Reading a nanobody's grip on gamma-glutamylcyclotransferase, one round at a time

The surface in question is mostly helical, edged by loops and a little strand, and it mixes greasy patches with charged side chains. It belongs to gamma-glutamylcyclotransferase from Branchiostoma, an enzyme that releases 5-oxoproline from gamma-glutamyl compounds; the sequence used may be one domain of it. The binder covering it is a nanobody. Structures and outcomes alike are computed by a model, not measured, so read them as reasonable guesses.

Target sequence: MRNFVRFMMAGKDTFLYFGYGSNLLKERIQINSPTAQFKAIGNVQDYRLGFYGSWSRWGGGVATIDPTPGHTLWGVVWQIGMENLDALNKQEGVKDNDQGVYRPVELSVKTSTGETLTCRSYRIIDTSQPNLPSPQYMEVLLGGARQQGLPEEYIRELAEIQTNDYKGPVQIMEDLKKNSKS
Starting nanobody: QVQLVESGGGLVQPGGSLRLSCAASGSTGFFFYRGWYRQAPGKQRELVAHIGMLGTTDYADSVKGRFTISRDNAKNTVYLQMNSLKPEDTAVYYCNELSIPRADGGGGAGGLYGSWGQGTQVTVSS

This is the structural model for those sequences.
């Protein structure tokens, strides 16, 4: 599973990454992966979002993809410079022998134009603790979905996801303000 | 381009109340937060209160229990109800929004924008 093979066709010294959570927002993914560039929106079949864990950085559960026959999950394919791979892995808490938070996976993503792209992505290792995301986490996810133009029907489904009532700080929201345009 | 117009400032006695309004135009209707910062003479601009798209609120400690932020989505307007006003609340109050315009034709053109209003004066006479 963790033996990711780089076979990206996106050009020299890059890889393709499929994001479906907080990394739907360009200004979020570019905090740790400043070379990230939009490639396409796309989907994977037979998956849906699930939320797990208790992460102080976000005040709740964070997203993964759960095998779910009949469901379609949308996200963004980012083209990212190889120099950002270690930072992305660190953001995802990747560790040897599945001792971290997420593990890398390979997904076949169908773009909105019909092309199939093989992409690096990430799945939570420990799904034993379902937990609601914070409102701030979902605001970033929904903001990214709208920014990238995911299908309106899918965005409506995302907007129905229940959140917890976390009211504490989320540092990433301050980082987004610093990265915003005026 | 988002344009923010504040109203509702003025002069009030200590213990009084004011209600500020911030109407937005040019917005997609999605914002991470909209709210109020204030700046007293010689001081840095500081957060007063803001409200997120999903209704989350954040208040400065100095205003908790006295100020209430709320929103009217139909009017694209955010309100700050300021009760039990003190001389220390005297400042120019600025509406601020962090938002996303609608992205057409794909994701690469989208942005994240911070916007400021022109400010409205609140004066609490001692």
């Amino acid at each position: 599973m963790r033996n990711f093979v780089r076979f990206m066709m996106a050009g020299k010294d890059t890889f393709l990454y499929f994001g479906y959570g907080s990394n739907l927002l360009k200004e979020r993914i570019q905090i740790n992966s400043p070379t990230a560039q939009f490639k396409a929106i796309g989907n994977v079949q037979d998956y849906r979002l699930g939320f797990y864990g208790s992460w102080s950085r976000w005040g709740g559960g964070v997203a993964t993809i759960d095998p779910t026959p009949g469901h379609t999950l949308w996200g963004v394919v980012w083209q990212i410079g190889m120099e950002n791979l270690d930072a992305l892995n660190k953001q995802e808490g990747v560790k040897d022998n599945d001792q971290g938070v997420y593990r890398p996976v390979e997904l076949s993503v169908k773009t909105s134009t019909g092309e199939t792209l093989t992409c690096r992505s990430y799945r939570i290792i420990d799904t034993s603790q379902p937990n609601l995301p914070s409102p701030q986490y979902m605001e970033v996810l929904l903001g990214g979905a709208r920014q990238q133009g995911l299908p309106e029907e899918y965005i409506r489904e995302l907007a129905e996801i229940q959140t917890n009532d976390y009211k504490g700080p989320v540092q990433i929201m301050e980082d987004l303000k610093k990265n915003s345009k005026s | 381009q988002v344009q923010l117009v504040e109203s509702g400032g003025g002069l009030v006695q200590p213990g009084g109340s004011l209600r500020l309004s911030c109407a937005a135009s040019g917005s997609t209707g999605f914002f991470f937060y909209r709210g109020w910062y204030r700046q007293a003479p010689g001081k840095q601009r500081e957060l007063v209160a803001h409200i997120g798209m999903l209704g989350t609120t954040d208040y400065a400690d100095s205003v908790k229990g006295r100020f209430t932020i709320s929103r009217d989505n139909a009017k694209n307007t955010v309100y700050l109800q300021m009760n039990s006003l003190k001389p220390e609340d005297t400042a120019v109050y600025y509406c601020n929004e962090l938002s996303i315009p609608r992205a057409d034709g794909g994701g690469g053109a989208g942005g994240l924008y911070g916007s400021w209003g022109q400010g409205t004066q609140v004066t609490v006479s001692s």

Numbering runs sequentially along each chain, not by an antibody scheme. In the starting model, the binder's CDR1 sets Phe30 against target Arg146, Phe32 against Val140 and Met173, and Tyr33 against Lys177. In CDR2, Leu54 sits among target Pro135, Met138, Glu139 and Leu142, while Thr56 hydrogen-bonds to Glu139. The long CDR3 reaches target Gly143 and Gln147 through Ile100, and Glu27, Ser180 and Lys181 through Leu112. Each round tests a few replacements together against the incumbent, the best design so far.

Would the Gly52→Ser/Leu98→Gly/Gly111→Lys variant be predicted to bind the target less well than the incumbent?
Result: Yes, far less well by prediction, so the incumbent stays. Leu98 had packed against target Ser180, while Gly52 and Gly111 made only light contact, with Glu139 and with Glu27 and Gln147. The model gives no trustworthy placement for the new residues. One possible factor is that Gly98 has no side chain to offer Ser180.

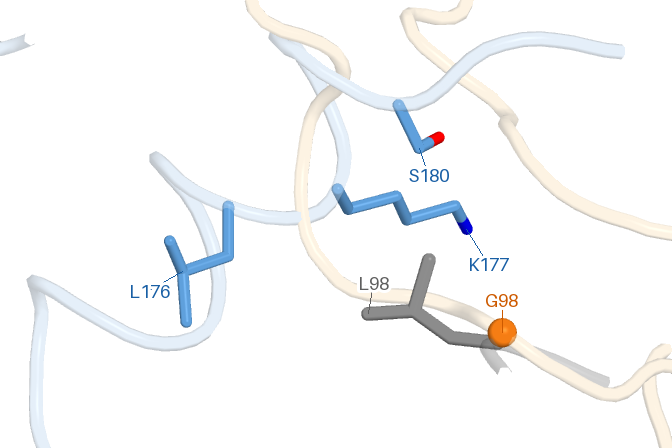
Leu98→Gly laid onto the earlier design's pose, with the old side chain in gray, the new residue in orange and target Leu176, Lys177 and Ser180 in blue. Only one of the repeated predictions is pictured each time, with dashes for its possible hydrogen bonds; the text counts only contacts that most of the models share.

Claim: the Ala103→Thr/Leu112→Val/Tyr113→Glu variant is a better predicted binder than the incumbent. Agree or disagree?
Result: Disagree; it is predicted to be about equal, and the incumbent stays. Val112 keeps its backbone hydrogen bond to target Glu27 but swaps packing on Ser180 for Leu176 and loses a backbone pairing with Lys181. Glu113 gives up Tyr113's packing on Lys181, and Thr103 still only grazes Gln147. Elsewhere, binder Gly108 gains a backbone bond to Gln148, and Phe32 loses Val140. Perhaps the gains and losses offset each other.

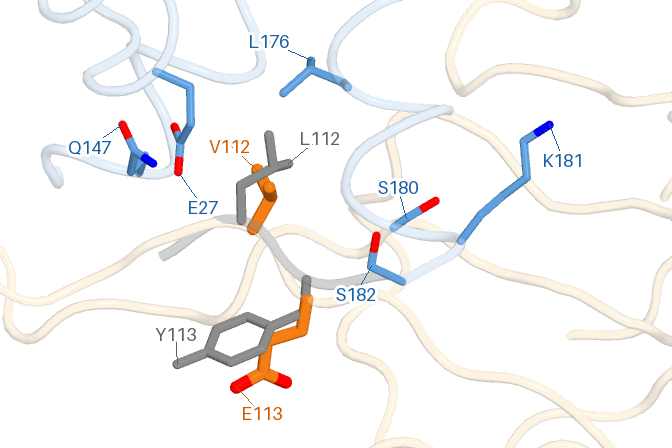
Leu112→Val and Tyr113→Glu, shown with target Glu27, Gln147, Leu176, Ser180, Lys181 and Ser182.

Before I put Ile100→Val/Ala103→Val/Gly114→Leu on the order sheet, tell me: is it predicted to hurt binding to the target?
Result: Yes, predicted binding suffers, and the incumbent stays. Val100 still packs on target Gln147 but leaves Gly143. Val103 loses Ala103's faint contacts with Arg146 and Gln147, while Leu114 keeps the backbone pairing with Lys181. Away from the replacements, binder Leu54 loses Met138 and Leu142, and Thr56 loses its hydrogen bond to Glu139. That weakened CDR2 contact may matter most, though the contacts don't show which replacement causes it.

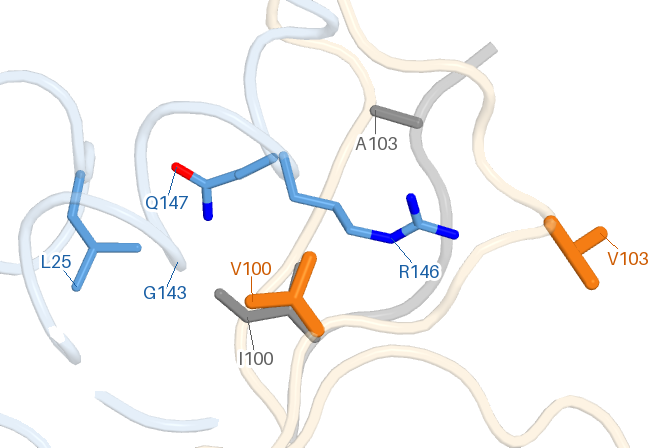
Ile100→Val and Ala103→Val, shown with target Leu25, Gly143, Arg146 and Gln147.

Is predicted binding to the target worse or better with Ile100→Val/Ala109→Ser/Gly111→Ser?
Result: Better by prediction, so all three replacements carry forward in a new incumbent. Val100 packs on target Arg146 and Gln147 instead of Gly143 and Gln147. Ser109, where Ala109 had no steady contact, makes a backbone hydrogen bond to Lys26 and packs on Phe38. Ser111 also hydrogen-bonds to Lys26, while Gly110 loses its own bond there. Binder Tyr33 gains Ser180, and Tyr37 gains Lys181. A likely contributor is Ser111's hydroxyl, a polar group that glycine lacks.

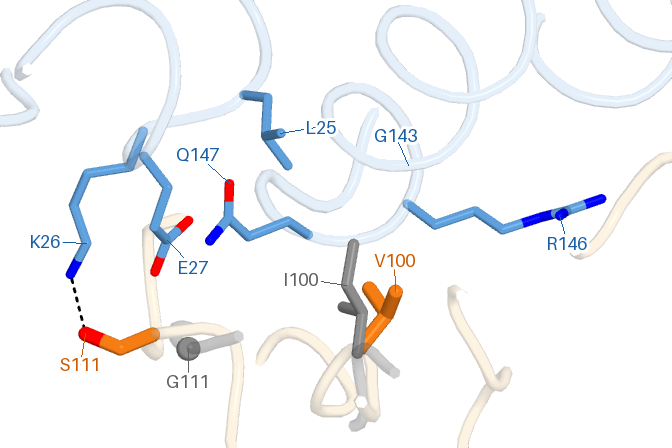
Ile100→Val and Gly111→Ser, shown with target Leu25, Lys26, Glu27, Gly143, Arg146 and Gln147.

Would the Leu98→Lys/Val100→Phe/Leu112→Phe variant be predicted to bind the target less well than the incumbent?
Result: Yes, far less well by prediction, and the incumbent stays. Phe100 leaves target Arg146 and Gln147 for Leu25 and Gly143. Lys98 trades packing on Leu176 and Ser180 for a side-chain hydrogen bond to the backbone of Ser180. Phe112 keeps Leu25 and Glu27 and adds Ser180, so its listed contacts don't explain the drop. Binder Phe32 loses Leu25, Glu139 and Gly143, perhaps because the larger ring at position 100 crowds the area.

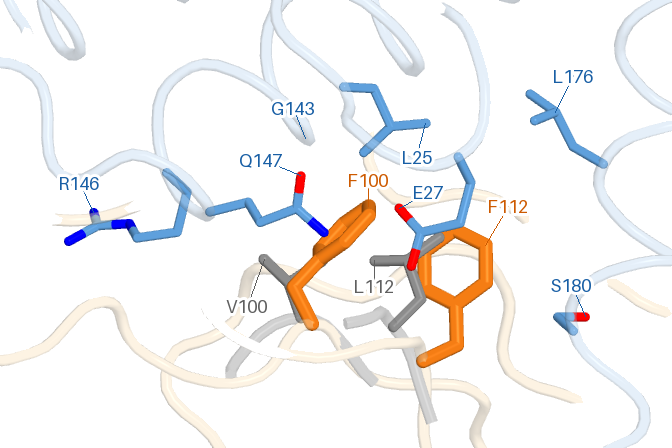
Leu112→Phe and Val100→Phe, shown with target Leu25, Glu27, Gly143, Arg146, Gln147, Leu176 and Ser180.

Claim: the Met53→Gln/Thr56→Tyr/Gly108→Thr variant is a better predicted binder than the incumbent. Agree or disagree?
Result: Disagree; it is predicted to bind worse, and the incumbent stays. Met53 had packed on target Glu139 and Leu142; Gln53 only brushes Glu139. Tyr56 moves from Pro135 to Gln136 and bonds to Glu139 through its backbone. Thr108 loses Gly108's backbone pairing with Gln148. One plausible cost is putting a polar Gln where a nonpolar Met met Leu142.

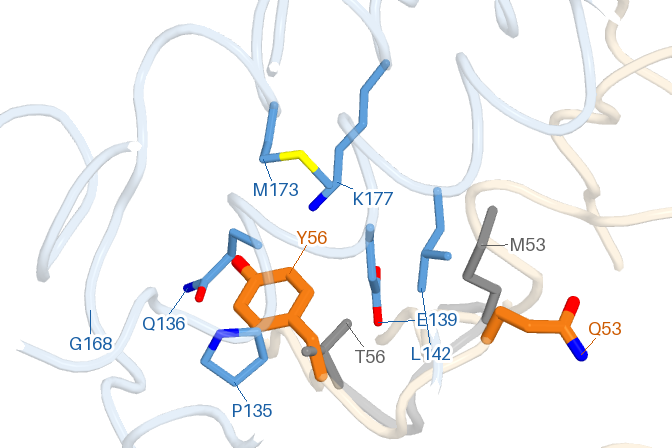
Thr56→Tyr and Met53→Gln, shown with target Pro135, Gln136, Glu139, Leu142, Gly168, Met173 and Lys177.

Before I put Phe30→Tyr/Val100→Gln/Leu112→Tyr on the order sheet, tell me: is it predicted to hurt binding to the target?
Result: Yes, predicted binding suffers badly, and the incumbent stays. At stake are Phe30's packing on target Arg146, Val100's on Arg146 and Gln147, and Leu112's on Leu25 and Glu27. The model cannot place the variant reliably, so no new contacts can be compared. All three replacements add polar groups to nonpolar side chains, which may be part of the trouble.

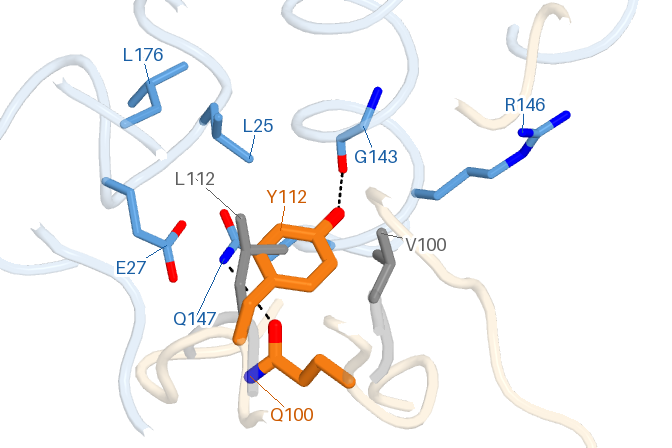
Leu112→Tyr and Val100→Gln, shown with target Leu25, Glu27, Gly143, Arg146, Gln147 and Leu176.

Is predicted binding to the target worse or better with Ser109→Lys/Gly110→Val/Leu112→His?
Result: Much worse by prediction, and the incumbent stays. Ser109 had a backbone hydrogen bond to target Lys26 and packed on Phe38; Gly110 had a backbone bond to Gln147; Leu112 packed on Leu25 and Glu27. None of the replacements gets a dependable position. Lys109 would bring a positive charge near the positive Lys26, a plausible source of repulsion.

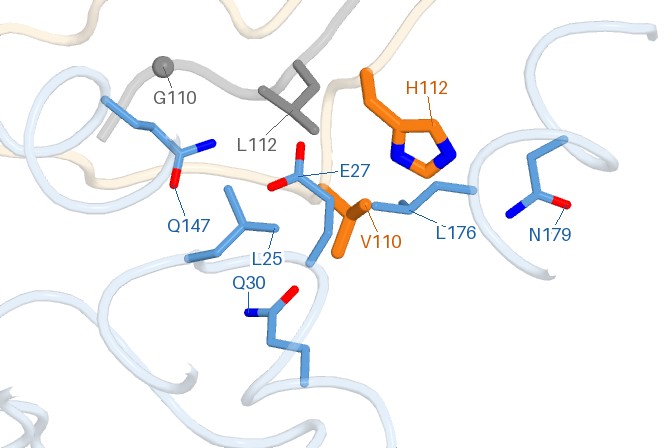
Leu112→His and Gly110→Val, shown with target Leu25, Glu27, Gln30, Gln147, Leu176 and Asn179.

Would the Tyr33→Asn/Leu98→Ile/Leu112→Phe variant be predicted to bind the target less well than the incumbent?
Result: Yes, far less well by prediction, and the incumbent stays. Tyr33 had packed on target Lys177 and Ser180 and hydrogen-bonded to both, and Leu98 had packed on Leu176 and Ser180. The variant's own interface is too uncertain to read. Asn33 is smaller and lacks the aromatic ring, so it probably covers less of Lys177.

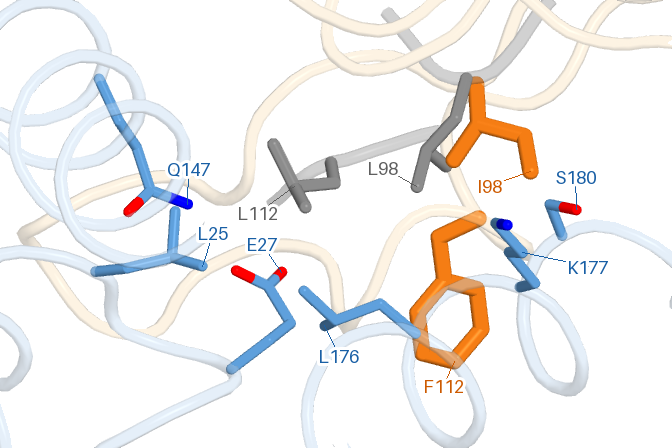
Leu112→Phe and Leu98→Ile laid onto the earlier design's pose, with target Leu25, Glu27, Gln147, Leu176, Lys177 and Ser180.

Claim: the Gly52→His/Thr56→Tyr/Leu112→Tyr variant is a better predicted binder than the incumbent. Agree or disagree?
Result: Disagree; it is predicted to bind far worse, and the incumbent stays. Gly52 lightly touches target Glu139, Thr56 packs on Pro135 and Glu139 and hydrogen-bonds to the latter, and Leu112 holds Leu25 and Glu27. Where the new side chains go remains unresolved. Each is bulkier than the one it replaces, so crowding is a reasonable suspicion.

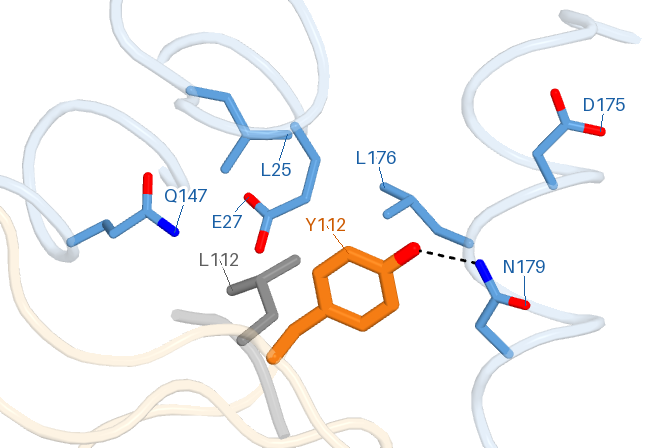
Leu112→Tyr, shown with target Leu25, Glu27, Gln147, Asp175, Leu176 and Asn179.

Before I put Asp58→Ser/Leu98→Lys/Pro101→Ser on the order sheet, tell me: is it predicted to hurt binding to the target?
Result: Yes, predicted binding suffers badly, and the incumbent stays. Asp58 had formed a salt bridge with target Lys177, despite lying near the like-charged Glu174; Ser58 only skims Lys177. Lys98 leaves Leu176 and Ser180 for weak contact with Asn179 and Lys181, and Ser101 changes little. Binder Tyr33 loses Ser180 and Tyr37 loses Lys181, though Gly110 gains a backbone bond to Lys26. Uncharged Ser58 cannot form the salt bridge, a likely part of the loss.

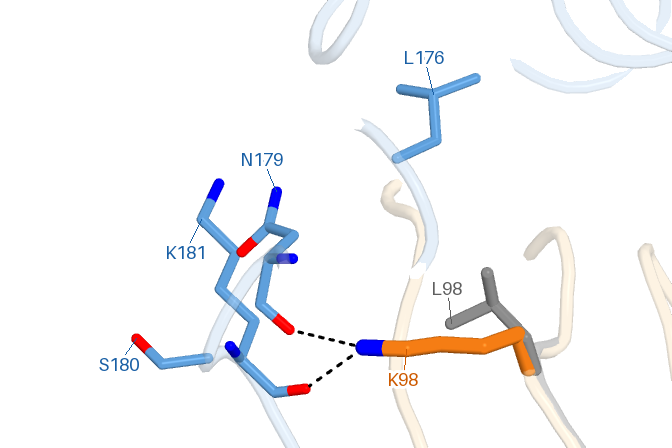
Leu98→Lys, shown with target Leu176, Asn179, Ser180 and Lys181.

Is predicted binding to the target worse or better with Phe30→Leu/Leu54→Phe/Gly108→Lys?
Result: Much worse by prediction, and the incumbent stays. Leu30 still packs on target Arg146, and Phe54 keeps Met138, Glu139 and Leu142. Lys108, however, loses the backbone pairing with Gln148, and binder Thr56 loses its packing on Pro135 and Glu139. Trp116 gains a hydrogen bond to the backbone of Ser180. Position 108 may simply have little room for a side chain.

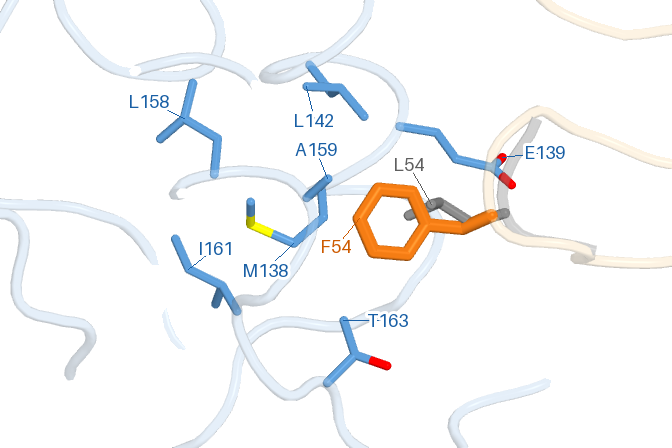
Leu54→Phe, shown with target Met138, Glu139, Leu142, Leu158, Ala159, Ile161 and Thr163.

Would the Phe30→Tyr/Leu54→Ala/Ala103→Ile variant be predicted to bind the target less well than the incumbent?
Result: Yes, far less well by prediction, and the incumbent stays. Ala54 keeps the backbone hydrogen bond to target Glu139 but loses Met138 and Leu142. Tyr30 still packs on Arg146, and Ile103 packs on Gln148 and Gly149. Binder Met53 also loses Glu139. The small Ala54 probably leaves the greasy patch underfilled.

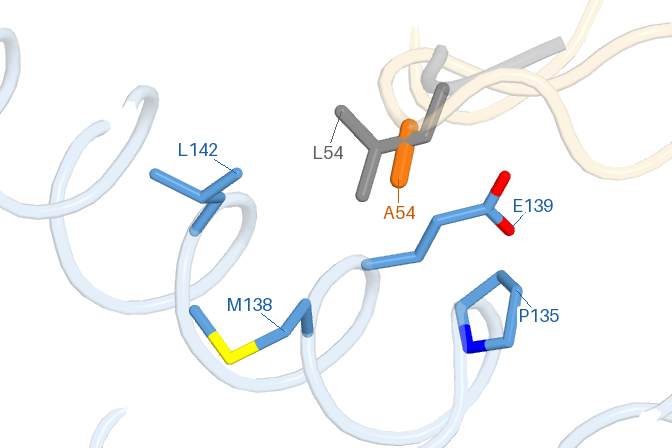
Leu54→Ala, shown with target Pro135, Met138, Glu139 and Leu142.

Claim: the Phe32→Leu/Leu98→Arg/Ser109→Gly variant is a better predicted binder than the incumbent. Agree or disagree?
Result: Agree; it is predicted to bind better, and all three replacements carry forward. Leu32 touches target Leu25, Glu139, Val140, Met173 and Leu176 more lightly than Phe32 did, and loses Gly143. Arg98 keeps Ser180 and adds a side-chain hydrogen bond to the backbone of Leu176. Gly109 gives up Phe38, keeps its backbone bond to Lys26 and gains a backbone pairing with Gln147. Binder His50 gains a hydrogen bond to Lys177, while Tyr37 loses Lys181. The added polar contacts may outweigh the lighter packing.

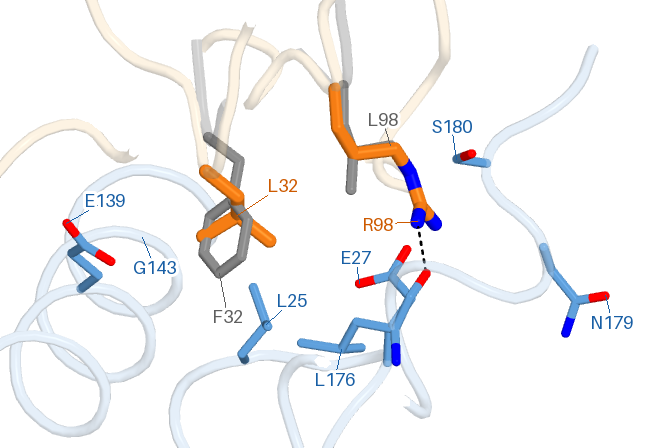
Phe32→Leu and Leu98→Arg, shown with target Leu25, Glu27, Glu139, Gly143, Leu176, Asn179 and Ser180.

Before I put Tyr33→Arg/Gly108→Ala/Leu112→Asn on the order sheet, tell me: is it predicted to hurt binding to the target?
Result: Yes, predicted binding suffers badly, and the incumbent stays. Tyr33 packs on target Lys177 and hydrogen-bonds to Ser180, Gly108 lies lightly against Phe38, Gln147 and Gln148, and Leu112 holds Leu25 and Glu27. The replacements have no reliable modelled contacts. Arg33 would set a positive charge near Lys177, so repulsion is one possible reason.

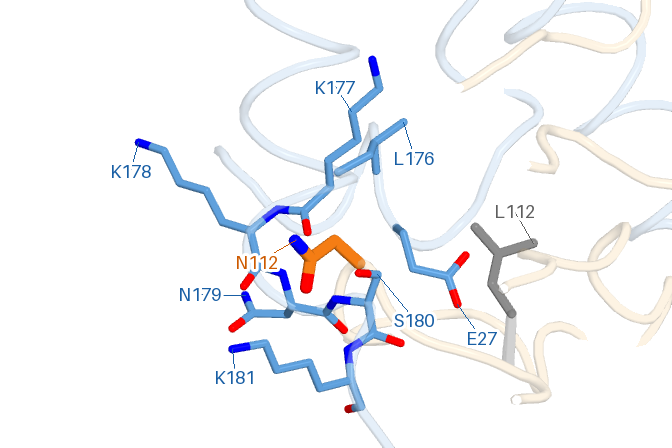
Leu112→Asn laid onto the earlier design's pose, with target Glu27, Leu176, Lys177, Lys178, Asn179, Ser180 and Lys181.

Is predicted binding to the target worse or better with Leu32→Pro/Tyr33→Arg/Gly110→Asn?
Result: Much worse by prediction, and the incumbent stays. Leu32 lightly touches target Leu25, Glu139, Val140, Met173 and Leu176; Tyr33 meets Lys177 and Ser180; Gly110 has a backbone hydrogen bond to Gln147. The model offers no clear view of what replaces these contacts. Arg33 again puts like charge near Lys177, but Pro32 and Asn110 could be equally to blame.

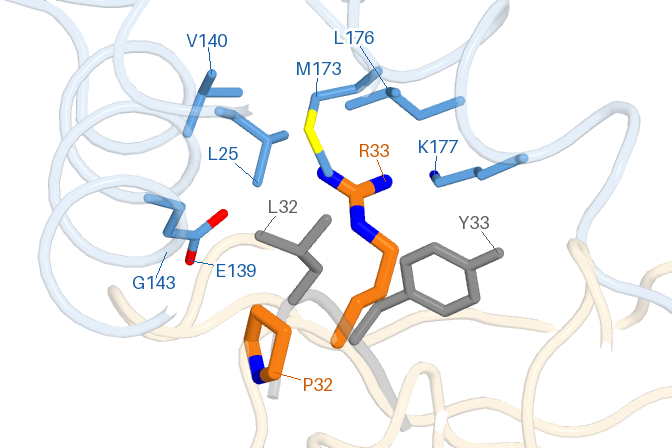
Leu32→Pro and Tyr33→Arg laid onto the earlier design's pose, with target Leu25, Glu139, Val140, Gly143, Met173, Leu176 and Lys177.

Would the Ala103→Pro/Gly105→Pro/Gly114→Asp variant be predicted to bind the target less well than the incumbent?
Result: No, it is predicted to bind better, and all three replacements are kept. Pro103 packs on target Gly149, where Ala103 had only light contacts with Arg146 through Gly149. Pro105, like Gly105, touches nothing steadily. Asp114 exchanges a backbone hydrogen bond to Ser182 for a hydrogen bond to Ser180. Proline restricts backbone motion, so the pair may help hold CDR3 in shape, but the contacts cannot confirm that.

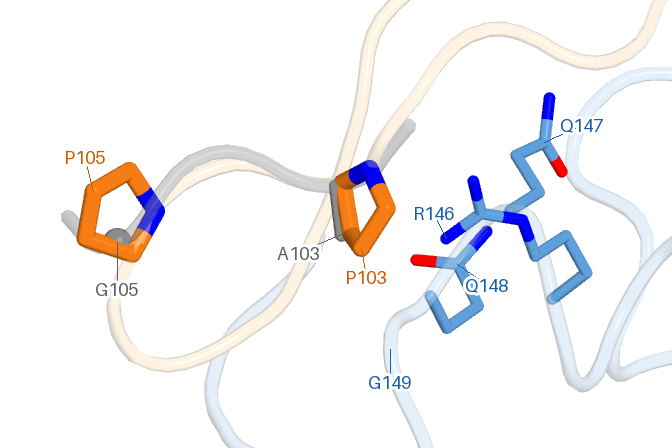
Ala103→Pro and Gly105→Pro, shown with target Arg146, Gln147, Gln148 and Gly149.

That last variant is the overall best, predicted to bind far better than the starting nanobody. It differs from the start by Phe32→Leu, Leu98→Arg, Ile100→Val, Ala103→Pro, Gly105→Pro, Ala109→Gly, Gly111→Ser and Gly114→Asp.

Final nanobody: QVQLVESGGGLVQPGGSLRLSCAASGSTGFFLYRGWYRQAPGKQRELVAHIGMLGTTDYADSVKGRFTISRDNAKNTVYLQMNSLKPEDTAVYYCNERSVPRPDPGGGGGSLYDSWGQGTQVTVSS

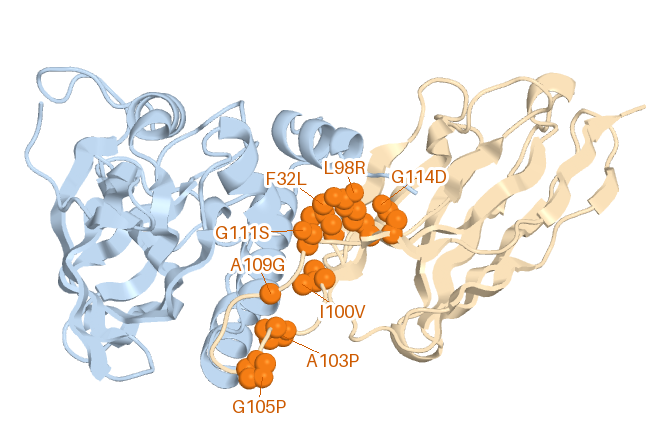
The whole final complex, with the target in pale blue, the binder in pale orange and the side chains that differ from the start as orange spheres.

So what does this target want? Every round changed several positions at once, so these lessons are what the predictions favor, not proven rules. In CDR2, they favor a mid-sized nonpolar side chain at position 54, where Leu fills the patch formed by target Pro135, Met138, Glu139 and Leu142. Met53 and Thr56 support it, with Thr56 bonding to Glu139. Asp58 supplies the negative charge that pairs with Lys177. Gly52 is best left small.

In CDR1, the predictions favor keeping Phe30 on target Arg146 and an aromatic Tyr33 on Lys177, and avoiding positive charge at 33. Position 32 accepts Leu as well as Phe; Pro appears only in a losing combination.

In CDR3, Leu112 rests on target Leu25 and Glu27. Val came out about even there, while aromatic or polar substitutes appear only in much weaker combinations. Val100 suits Arg146 and Gln147 better than the larger Phe or polar Gln seem to. Arg98 works in its combination, but Lys98 does not in either of its own, so positive charge alone is not the recipe. Glycines at 108 and 110 appear worth protecting for their backbone bonds to Gln148 and Gln147. Position 109 should stay small beside Lys26, a hydroxyl at 111 looks useful, and Asp114 offers a polar partner for Ser180. The prolines at 103 and 105 arrive together with Asp114, so their separate worth remains open.